# Substitutions in a nanobody against a t-SNARE coiled-coil homology domain

The target is a t-SNARE coiled-coil homology domain-containing protein from a Gammaproteobacteria bacterium.

Target sequence, possibly a single domain of the protein: MKSFKEQLEEIEERVKASNATRKKLSKKLDRQHAADLNLKVKNVITDLDNLAWKLENQIDITGHENEVKNVTSQIDKIISDSKKLQNDLKKTTKALMK

Starting nanobody, numbered sequentially along the chain: DVQLVESGGGLVHPGGSLRLSCAASGRTSGIKRMGWFRQAPGKDREFVAAISWLVENAYYADSVQGRFTISRDNDKNSVYLQMNSLKPEDTAVYYCAAKLRGQVGSVNRFFAYWGRGTQVTVSS

In silico complex, binder last:
């Protein structure tokens, strides 16, 4: 017959195992969320590049070249800054997963 | 200034494949896009494919969509054009081109820098 102390120790071990399982699941979800965040930034950059491509090559901008140059220069700056953000996000999410 | 050197052209049979390469050198830090154009005898130069430098977005002419694939290696400042299922109509001089940030090509895909070209001939 197990002592009261031995019964308490068995309960404590089951609680620890359940907590370890929850922590493992939480880490898996965090990895999935980090990957989704990185993909969302990539998609924003891709859409901005596509917008710039359309303005440069698929739309008649005759008579408005300076206005379009101003817009595309702003898009180029946003893309450059967003690439820096993407790299920093990858480093940050990697650090959070350790 | 940017210098562009093409290689990989040649003679192939219809249905064959070729891979073109273009290396950029000089003042390459401002490259926004690189691409390929072609010119057949007696015809205007036409757009073939382009790739963005910061993002791996590729753009294709309708006539080559699904057959040609553009790719890049930023460490080597190079782009590649994999040409599959080649047809006699693909016969042309292929030019590598580069566009820098701040250049506007209106409705005519202006690229400021051009290579010498490499001949691609698709014939029996």
């Amino acid at each position: 017959m197990k002592s009261f102390k031995e019964q308490l120790e068995e309960i404590e071990e089951r609680v620890k195992a359940s907590n370890a399982t929850r922590k493992k699941l939480s880490k898996k979800l965090d990895r999935q969320h980090a990957a989704d965040l990185n993909l969302k930034v990539k998609n924003v950059i891709t859409d901005l590049d596509n917008l710039a491509w359309k303005l440069e090559n698929q739309i008649d901008i005759t008579g408005h070249e300076n206005e379009v140059k101003n817009v595309t220069s702003q898009i180029d700056k946003i893309i450059s800054d967003s690439k820096k953000l993407q790299n920093d996000l990858k480093k940050t999410t990697k650090a959070l997963m350790k | 200034d940017v210098q562009l050197v093409e290689s990989g052209g040649g003679l192939v049979h219809p249905g064959g494949s070729l891979r073109l390469s273009c290396a950029a050198s000089g003042r390459t830090s401002g490259i926004k896009r690189m691409g390929w154009f072609r010119q057949a005898p007696g015809k205007d130069r036409e757009f073939v494919a382009a790739i963005s430098w910061l993002v791996e977005n590729a753009y294709y002419a309708d006539s080559v969509q699904g057959r040609f694939t553009i790719s890049r290696d930023n460490d080597k400042n190079s782009v590649y054009l994999q040409m599959n299922s080649l047809k006699p109509e693909d016969t042309a001089v292929y030019y590598c081109a580069a566009k820098l940030r701040g250049q506007v090509g209106s409705v005519n895909r202006f690229f400021a820098y051009w290579g010498r070209g490499t001949q691609v001939t698709v014939s029996s």

Every structure and binding outcome here comes from computation rather than experiment.

## Trial 1: R33Y/Y59V/K99Y

R33Y/Y59V/K99Y is predicted to be strongly deleterious relative to the starting design, which remains the current lead. In that design, R33 of CDR1 forms salt bridges with target D49 and E56 and lies against target W53. Y59 of CDR2 hydrogen-bonds to the same D49 and also meets W53, while K99 of CDR3 pairs with E56. The variant cannot be placed reliably on the target. Removing two positive charges and a hydroxyl from this acidic patch is a plausible cause, although the three effects cannot be separated.

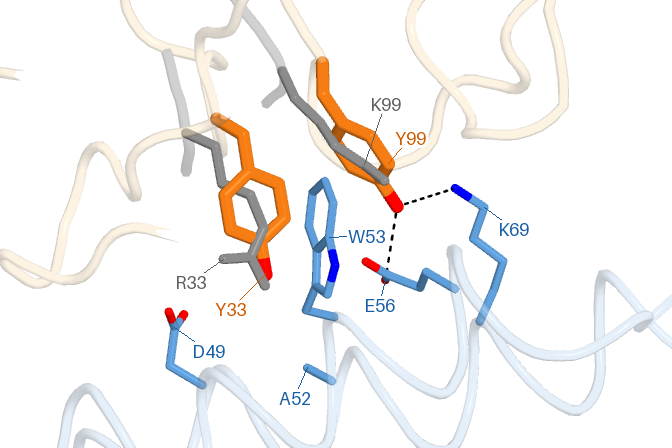
R33Y and K99Y near target D49, W53 and E56, with old side chains in gray, new ones in orange and target residues in blue. Throughout, dashed lines are the polar contacts of just the one model drawn; the text follows the consensus of the predictions, so the two can differ.

## Trial 2: N57H

N57H is predicted to be neutral and is not retained. The binder's N57, in CDR2, packs against target T46 and D49 and hydrogen-bonds to both, reaching T46 through its backbone. Histidine keeps only the packing against T46, which suggests that these hydrogen bonds contribute little net stability.

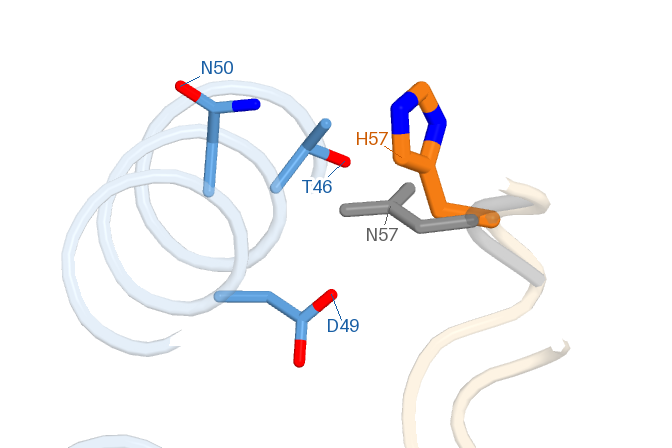
N57H beside target T46, D49 and N50.

## Trial 3: G102N

The score does not distinguish G102N from the current lead, which stays in place. Glycine at this CDR3 position only grazes target K69, S73 and D76, whereas asparagine rests against K69 and hydrogen-bonds to S73. Meanwhile, binder N57 gains a hydrogen bond to target N50 but loses its contacts with T46 and its packing against D49. The gains and losses may cancel.

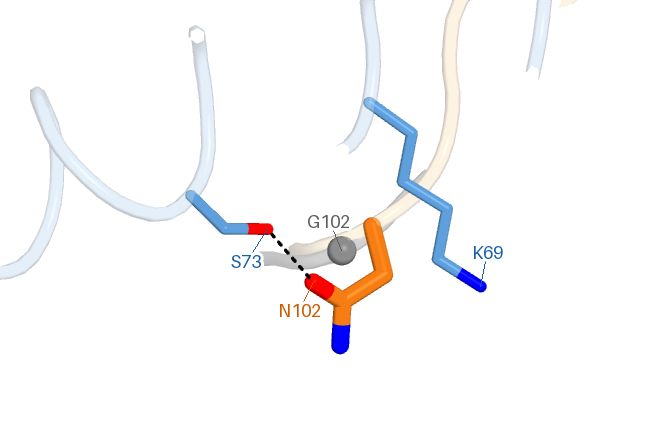
G102N beside target K69 and S73.

## Trial 4: R109K

R109K is also predicted to be neutral and is set aside. R109 of CDR3 leans on target N57, but the shorter lysine finds no stable partner. The binder's own N57 rearranges its contacts as in trial 3. The arginine's contact therefore seems dispensable.

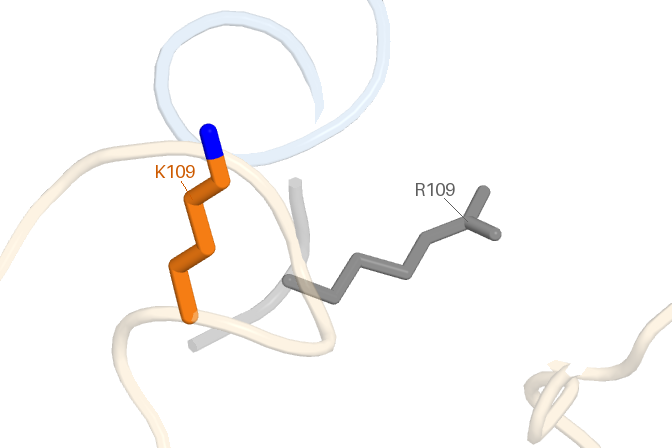
R109K, with the old binder laid onto the new pose and no target residue near enough to draw.

## Trial 5: R33L/G102D/V107I

This combination is inferior by the score, so the current lead stands. Leucine at binder position 33 preserves the packing against target W53 but cannot form the salt bridges to D49 and E56. In CDR3, D102 only brushes target K69, and I107 skims target E56 where valine had no steady contact. Binder N57 also stops packing against target T46. The lost salt bridges are the likeliest explanation, though R33L is not tested alone.

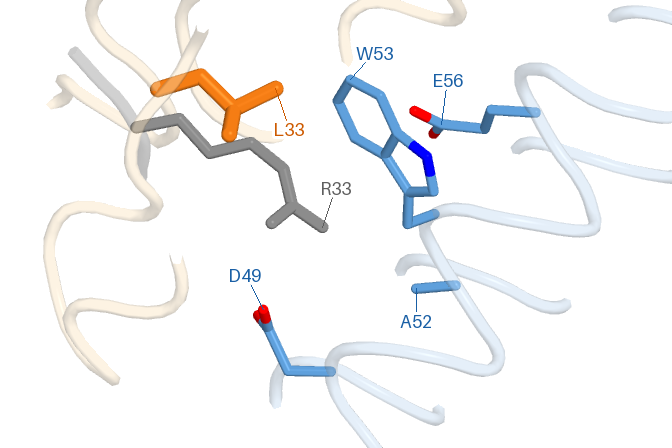
R33L among target D49, A52, W53 and E56.

## Trial 6: N57T

The predicted effect of N57T is neutral, and it is not carried forward. The shorter threonine gives up asparagine's hydrogen bonds and sits only loosely near target T46, D49 and N50. Binder R109 also loses its hold on target N57. As with histidine, the design appears to tolerate losing the amide at binder position 57.

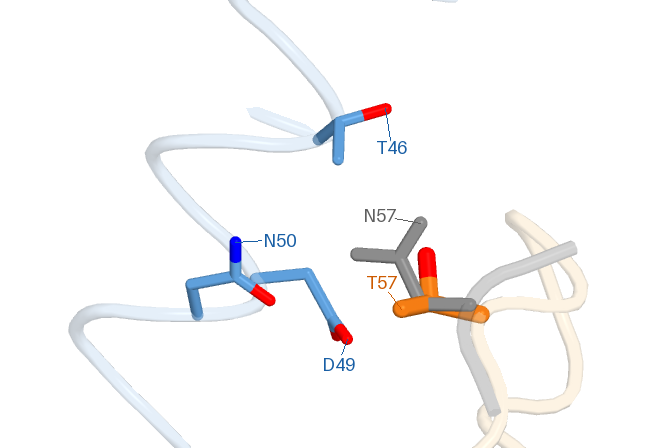
N57T near target T46, D49 and N50.

## Trial 7: L54F/V55R/G102V

L54F/V55R/G102V is far inferior by the score and is discarded. In the current lead, L54 of CDR2 packs against target I79 and S80, with a backbone hydrogen bond to K83, and the neighboring V55 meets target I45. The variant has no dependable pose. A larger ring and a long, charged arginine may fit this partly hydrophobic patch poorly, but valine could also restrict the CDR3 backbone at the lightly engaged position 102.

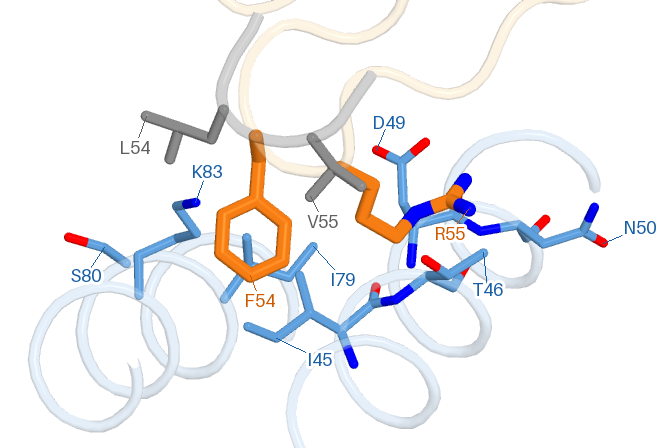
V55R and L54F near target I45, I79, S80 and K83, with the variant laid onto the earlier design's pose.

## Trial 8: R33I/Y59L/G105H

A strongly deleterious effect is predicted for R33I/Y59L/G105H, leaving the current lead unchanged. No trustworthy complex emerges. Isoleucine and leucine cannot reproduce the bonds from binder R33 to target D49 and E56, or from binder Y59 to D49. This echoes trial 1, now with K99 intact. G105 of CDR3 has no steady target contact, although replacing it could alter the loop's shape.

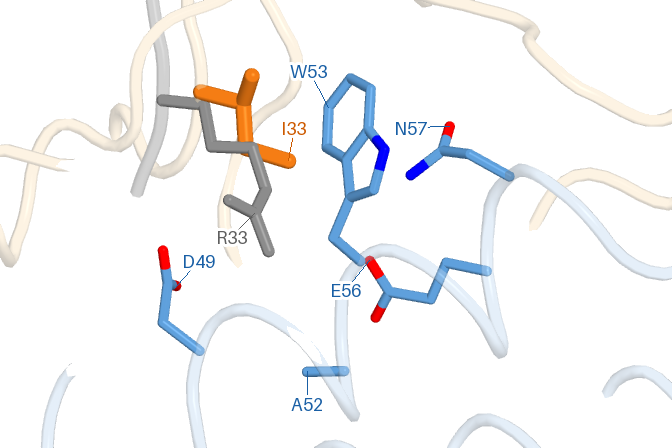
R33I near target D49, W53 and E56.

## Trial 9: V104S

V104S is neutral by the score and is not adopted. V104 of CDR3 packs against target K69, which the smaller, polar serine hardly reaches. This hydrophobic contact seems to add little in the current lead.

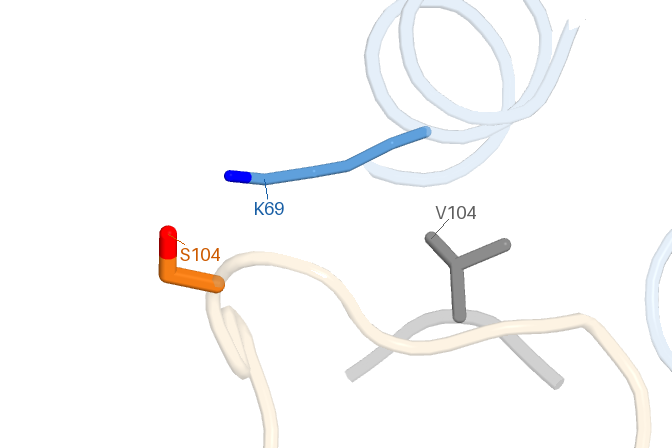
V104S beside target K69, with the old binder laid onto the new pose.

## Trial 10: V104Q

V104Q likewise has a neutral predicted effect, so valine stays. Glutamine makes no lasting target contact in place of valine's packing against K69. Elsewhere, binder F110 settles against target E56, while binder R109 leaves target N57. Both polar replacements at position 104 are thus tolerated without evident benefit.

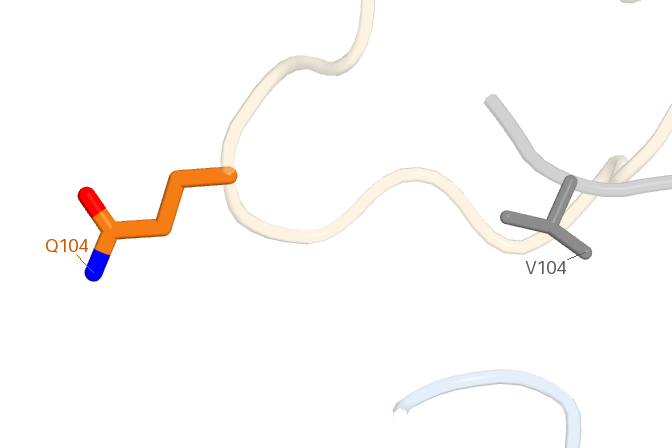
V104Q, with the old binder laid onto the new pose and no target residue within drawing range.

## Trial 11: G102S

G102S scores level with the current lead and is not kept. Where glycine had only glancing contacts, serine gives a hydrogen bond to target D76 that involves the backbone. The pose shifts, and binder R109 no longer packs against target N57. As with G102N, an added hydrogen bond brings no net predicted gain.

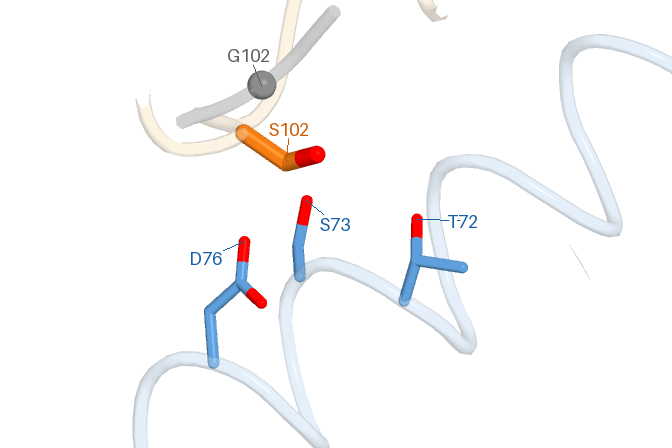
G102S near target T72, S73 and D76.

## Trial 12: S52H

S52H is predicted to be beneficial, and the variant becomes the current lead. S52 of CDR2 hydrogen-bonds to target D49, whereas histidine packs against that residue. The ring may fill the space beside the aspartate better than a small hydroxyl does. With binder R33 and Y59 available as polar partners for D49, coverage here may be worth more than another hydrogen bond.

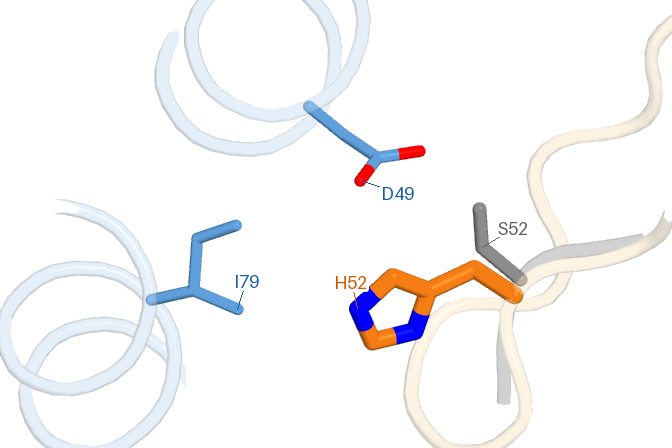
S52H with target D49 and I79.

## Trial 13: N57V/K99R/F110S

N57V/K99R/F110S is superior by the score to the S52H design, and all three substitutions enter the current lead. Binder V57 gives up a hydrogen bond to the backbone of target T46 but still packs against T46 and D49. In the S52H design, binder K99 merely rests against target E56; arginine keeps that contact and adds a salt bridge, perhaps through the greater reach of its guanidinium group.

In CDR3, S110 lightly touches target N57, where phenylalanine had no steady contact. Binder V55 also gains packing against target I79. The salt bridge is an attractive explanation, but the benefit can only be assigned to the set.

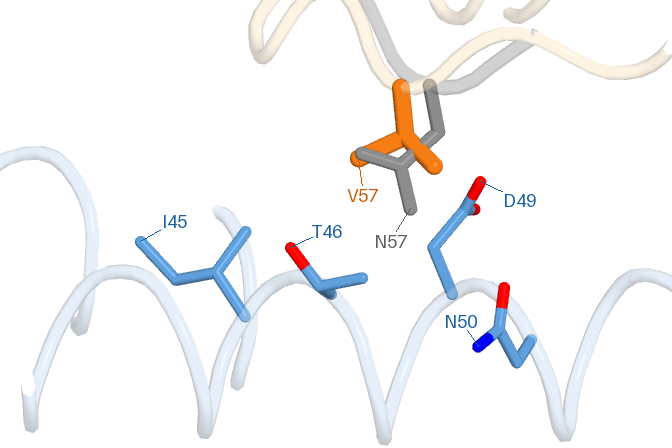
N57V beside target I45, T46, D49 and N50.

## Trial 14: R101Y

R101Y is predicted to be beneficial and joins the current lead. At this CDR3 position, both arginine and tyrosine pack against target D76. The arginine forms no salt bridge there despite its complementary charge, so none is sacrificed. A flat, less flexible ring may offer a better packing surface, although the contacts alone do not explain the gain.

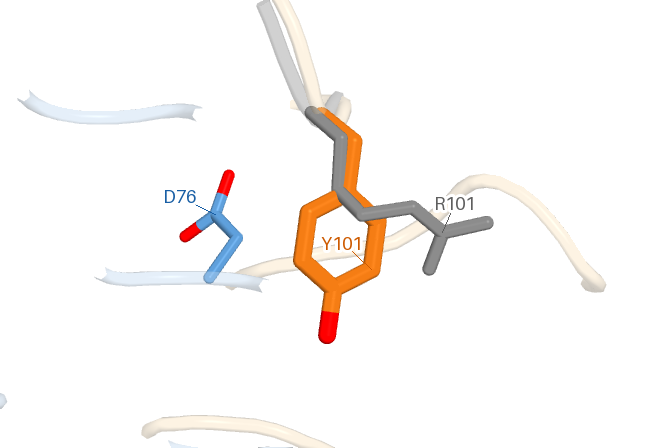
R101Y against target D76.

## Trial 15: R33E/L54F/V57P

The prediction for R33E/L54F/V57P is strongly deleterious, and the current lead is retained. The variant yields no credible pose. R33E puts a negative charge where arginine bridged target D49 and E56, which would be expected to repel both. Phenylalanine replaces a leucine that now packs against target K83, and proline may distort CDR2 where valine meets target T46 and D49. Any of the three could contribute.

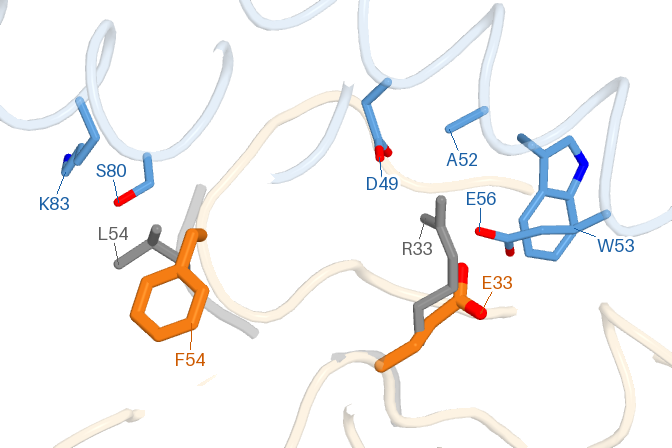
L54F and R33E near target D49, W53, E56 and K83, with the variant laid onto the earlier design's pose.

## Trial 16: R33F

R33F alone is far inferior by the score and is not retained. Phenylalanine still packs against target W53, but the salt bridges to target D49 and E56 disappear. This substitution isolates position 33 and suggests that hydrophobic contact with the tryptophan cannot replace arginine's pairing with the two acids. That reading fits the poorer predictions for the combinations carrying tyrosine, leucine, isoleucine or glutamate here.

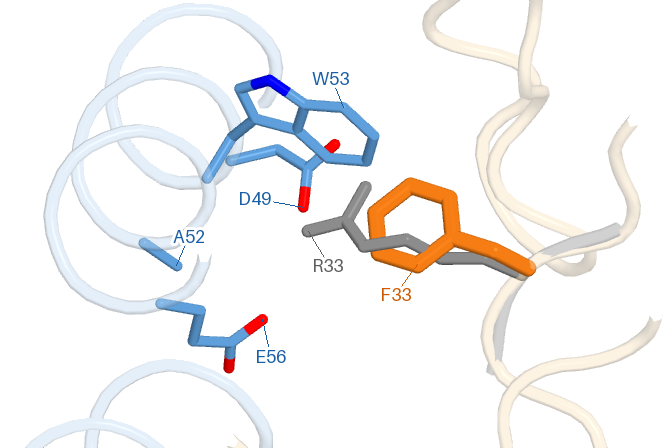
R33F among target D49, A52, W53 and E56.

## Trial 17: L54Y/V55A/Y59I

These three CDR2 substitutions are together predicted to be deleterious, so none is kept. Binder Y54 adds target S80 to leucine's contact with K83, but A55 is too short to preserve valine's packing against target I45, I79 and K83. In the current lead, Y59 packs against target D49, N50 and W53 and hydrogen-bonds to the side chains and backbone of the first two. Isoleucine retains only the W53 contact. Binder F111 also comes to rest against W53, but the gains apparently fail to offset the losses.

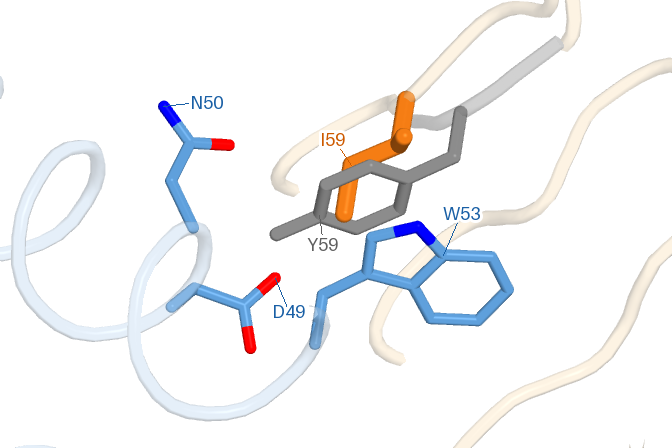
Y59I beside target D49, N50 and W53.

## Trial 18: L54F/R99L/G102P

L54F/R99L/G102P is inferior by the score, and the current lead holds. Binder F54 has only a faint contact with target K83, against which leucine packed. L99 scarcely reaches target E56, losing arginine's salt bridge to it and a hydrogen bond to target N57. P102 packs against target K69, which glycine only grazed.

The pose shifts, and binder V104 loses its packing against target I61, E65 and K69. New backbone-mediated hydrogen bonds link binder S106 to target K69, and binder R109 to target L55 and E56. They seem insufficient compensation, though no single substitution can be blamed.

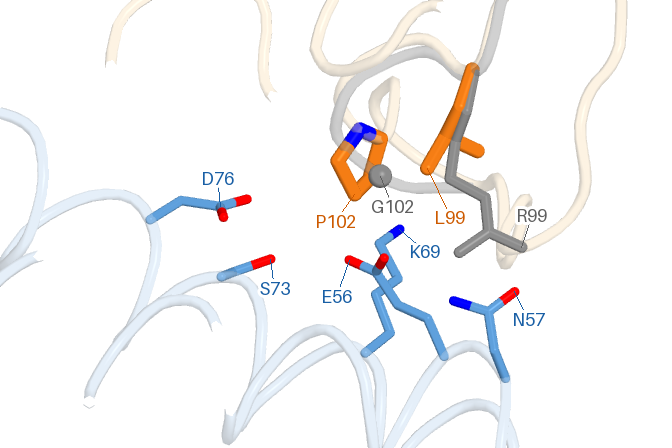
R99L and G102P near target E56, N57, K69, S73 and D76.

## The final design

The best design carries S52H/N57V/K99R/R101Y/F110S, accumulated in trials 12, 13 and 14. It is far superior to the starting nanobody by the score, and its interface is predicted with moderate confidence.

Final sequence: DVQLVESGGGLVHPGGSLRLSCAASGRTSGIKRMGWFRQAPGKDREFVAAIHWLVEVAYYADSVQGRFTISRDNDKNSVYLQMNSLKPEDTAVYYCAARLYGQVGSVNRSFAYWGRGTQVTVSS

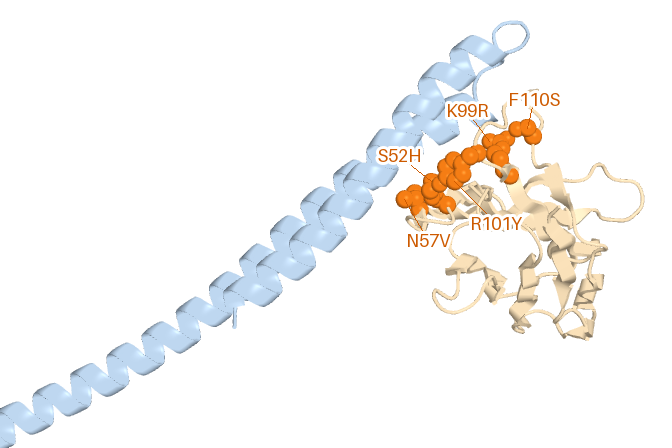
The whole final complex, with the target in pale blue, the binder in pale orange and the side chains that differ from the start as orange spheres.

## What this target wants from a binder

The predictions favor positive charge facing the target's helical acids, together with packing around target W53. Binder R33 is the best-supported requirement, since it bridges D49 and E56 while lying against W53. Binder R99 adds a salt bridge to E56, and K32 pairs with E56 and D76. Binder Y59 combines packing with hydrogen bonds to target D49 and N50, while framework F47 and CDR2 A50 also meet W53. K32, F47 and A50 are never varied, so their roles rest on the modelled contacts alone.

Around this center, the predictions favor histidine at binder position 52, against target D49, and tyrosine at 101, against target D76. Each is beneficial as a single substitution. Moderately sized aliphatic side chains appear to suit binder positions 54 and 55, near target I45, I79 and K83. V57, R99 and S110 are supported as a group. Single substitutions at binder positions 57, 102, 104 and 109 make little predicted difference in the starting design.

The predictions argue most clearly against replacing R33. They also disfavor combinations that put aliphatic residues at 59, remove the charge at 99 or place aromatic rings at 54, although none of those changes is isolated. An extra hydrogen bond at the periphery is not enough to improve the prediction, so the charged contacts around target W53 are the ones to preserve first.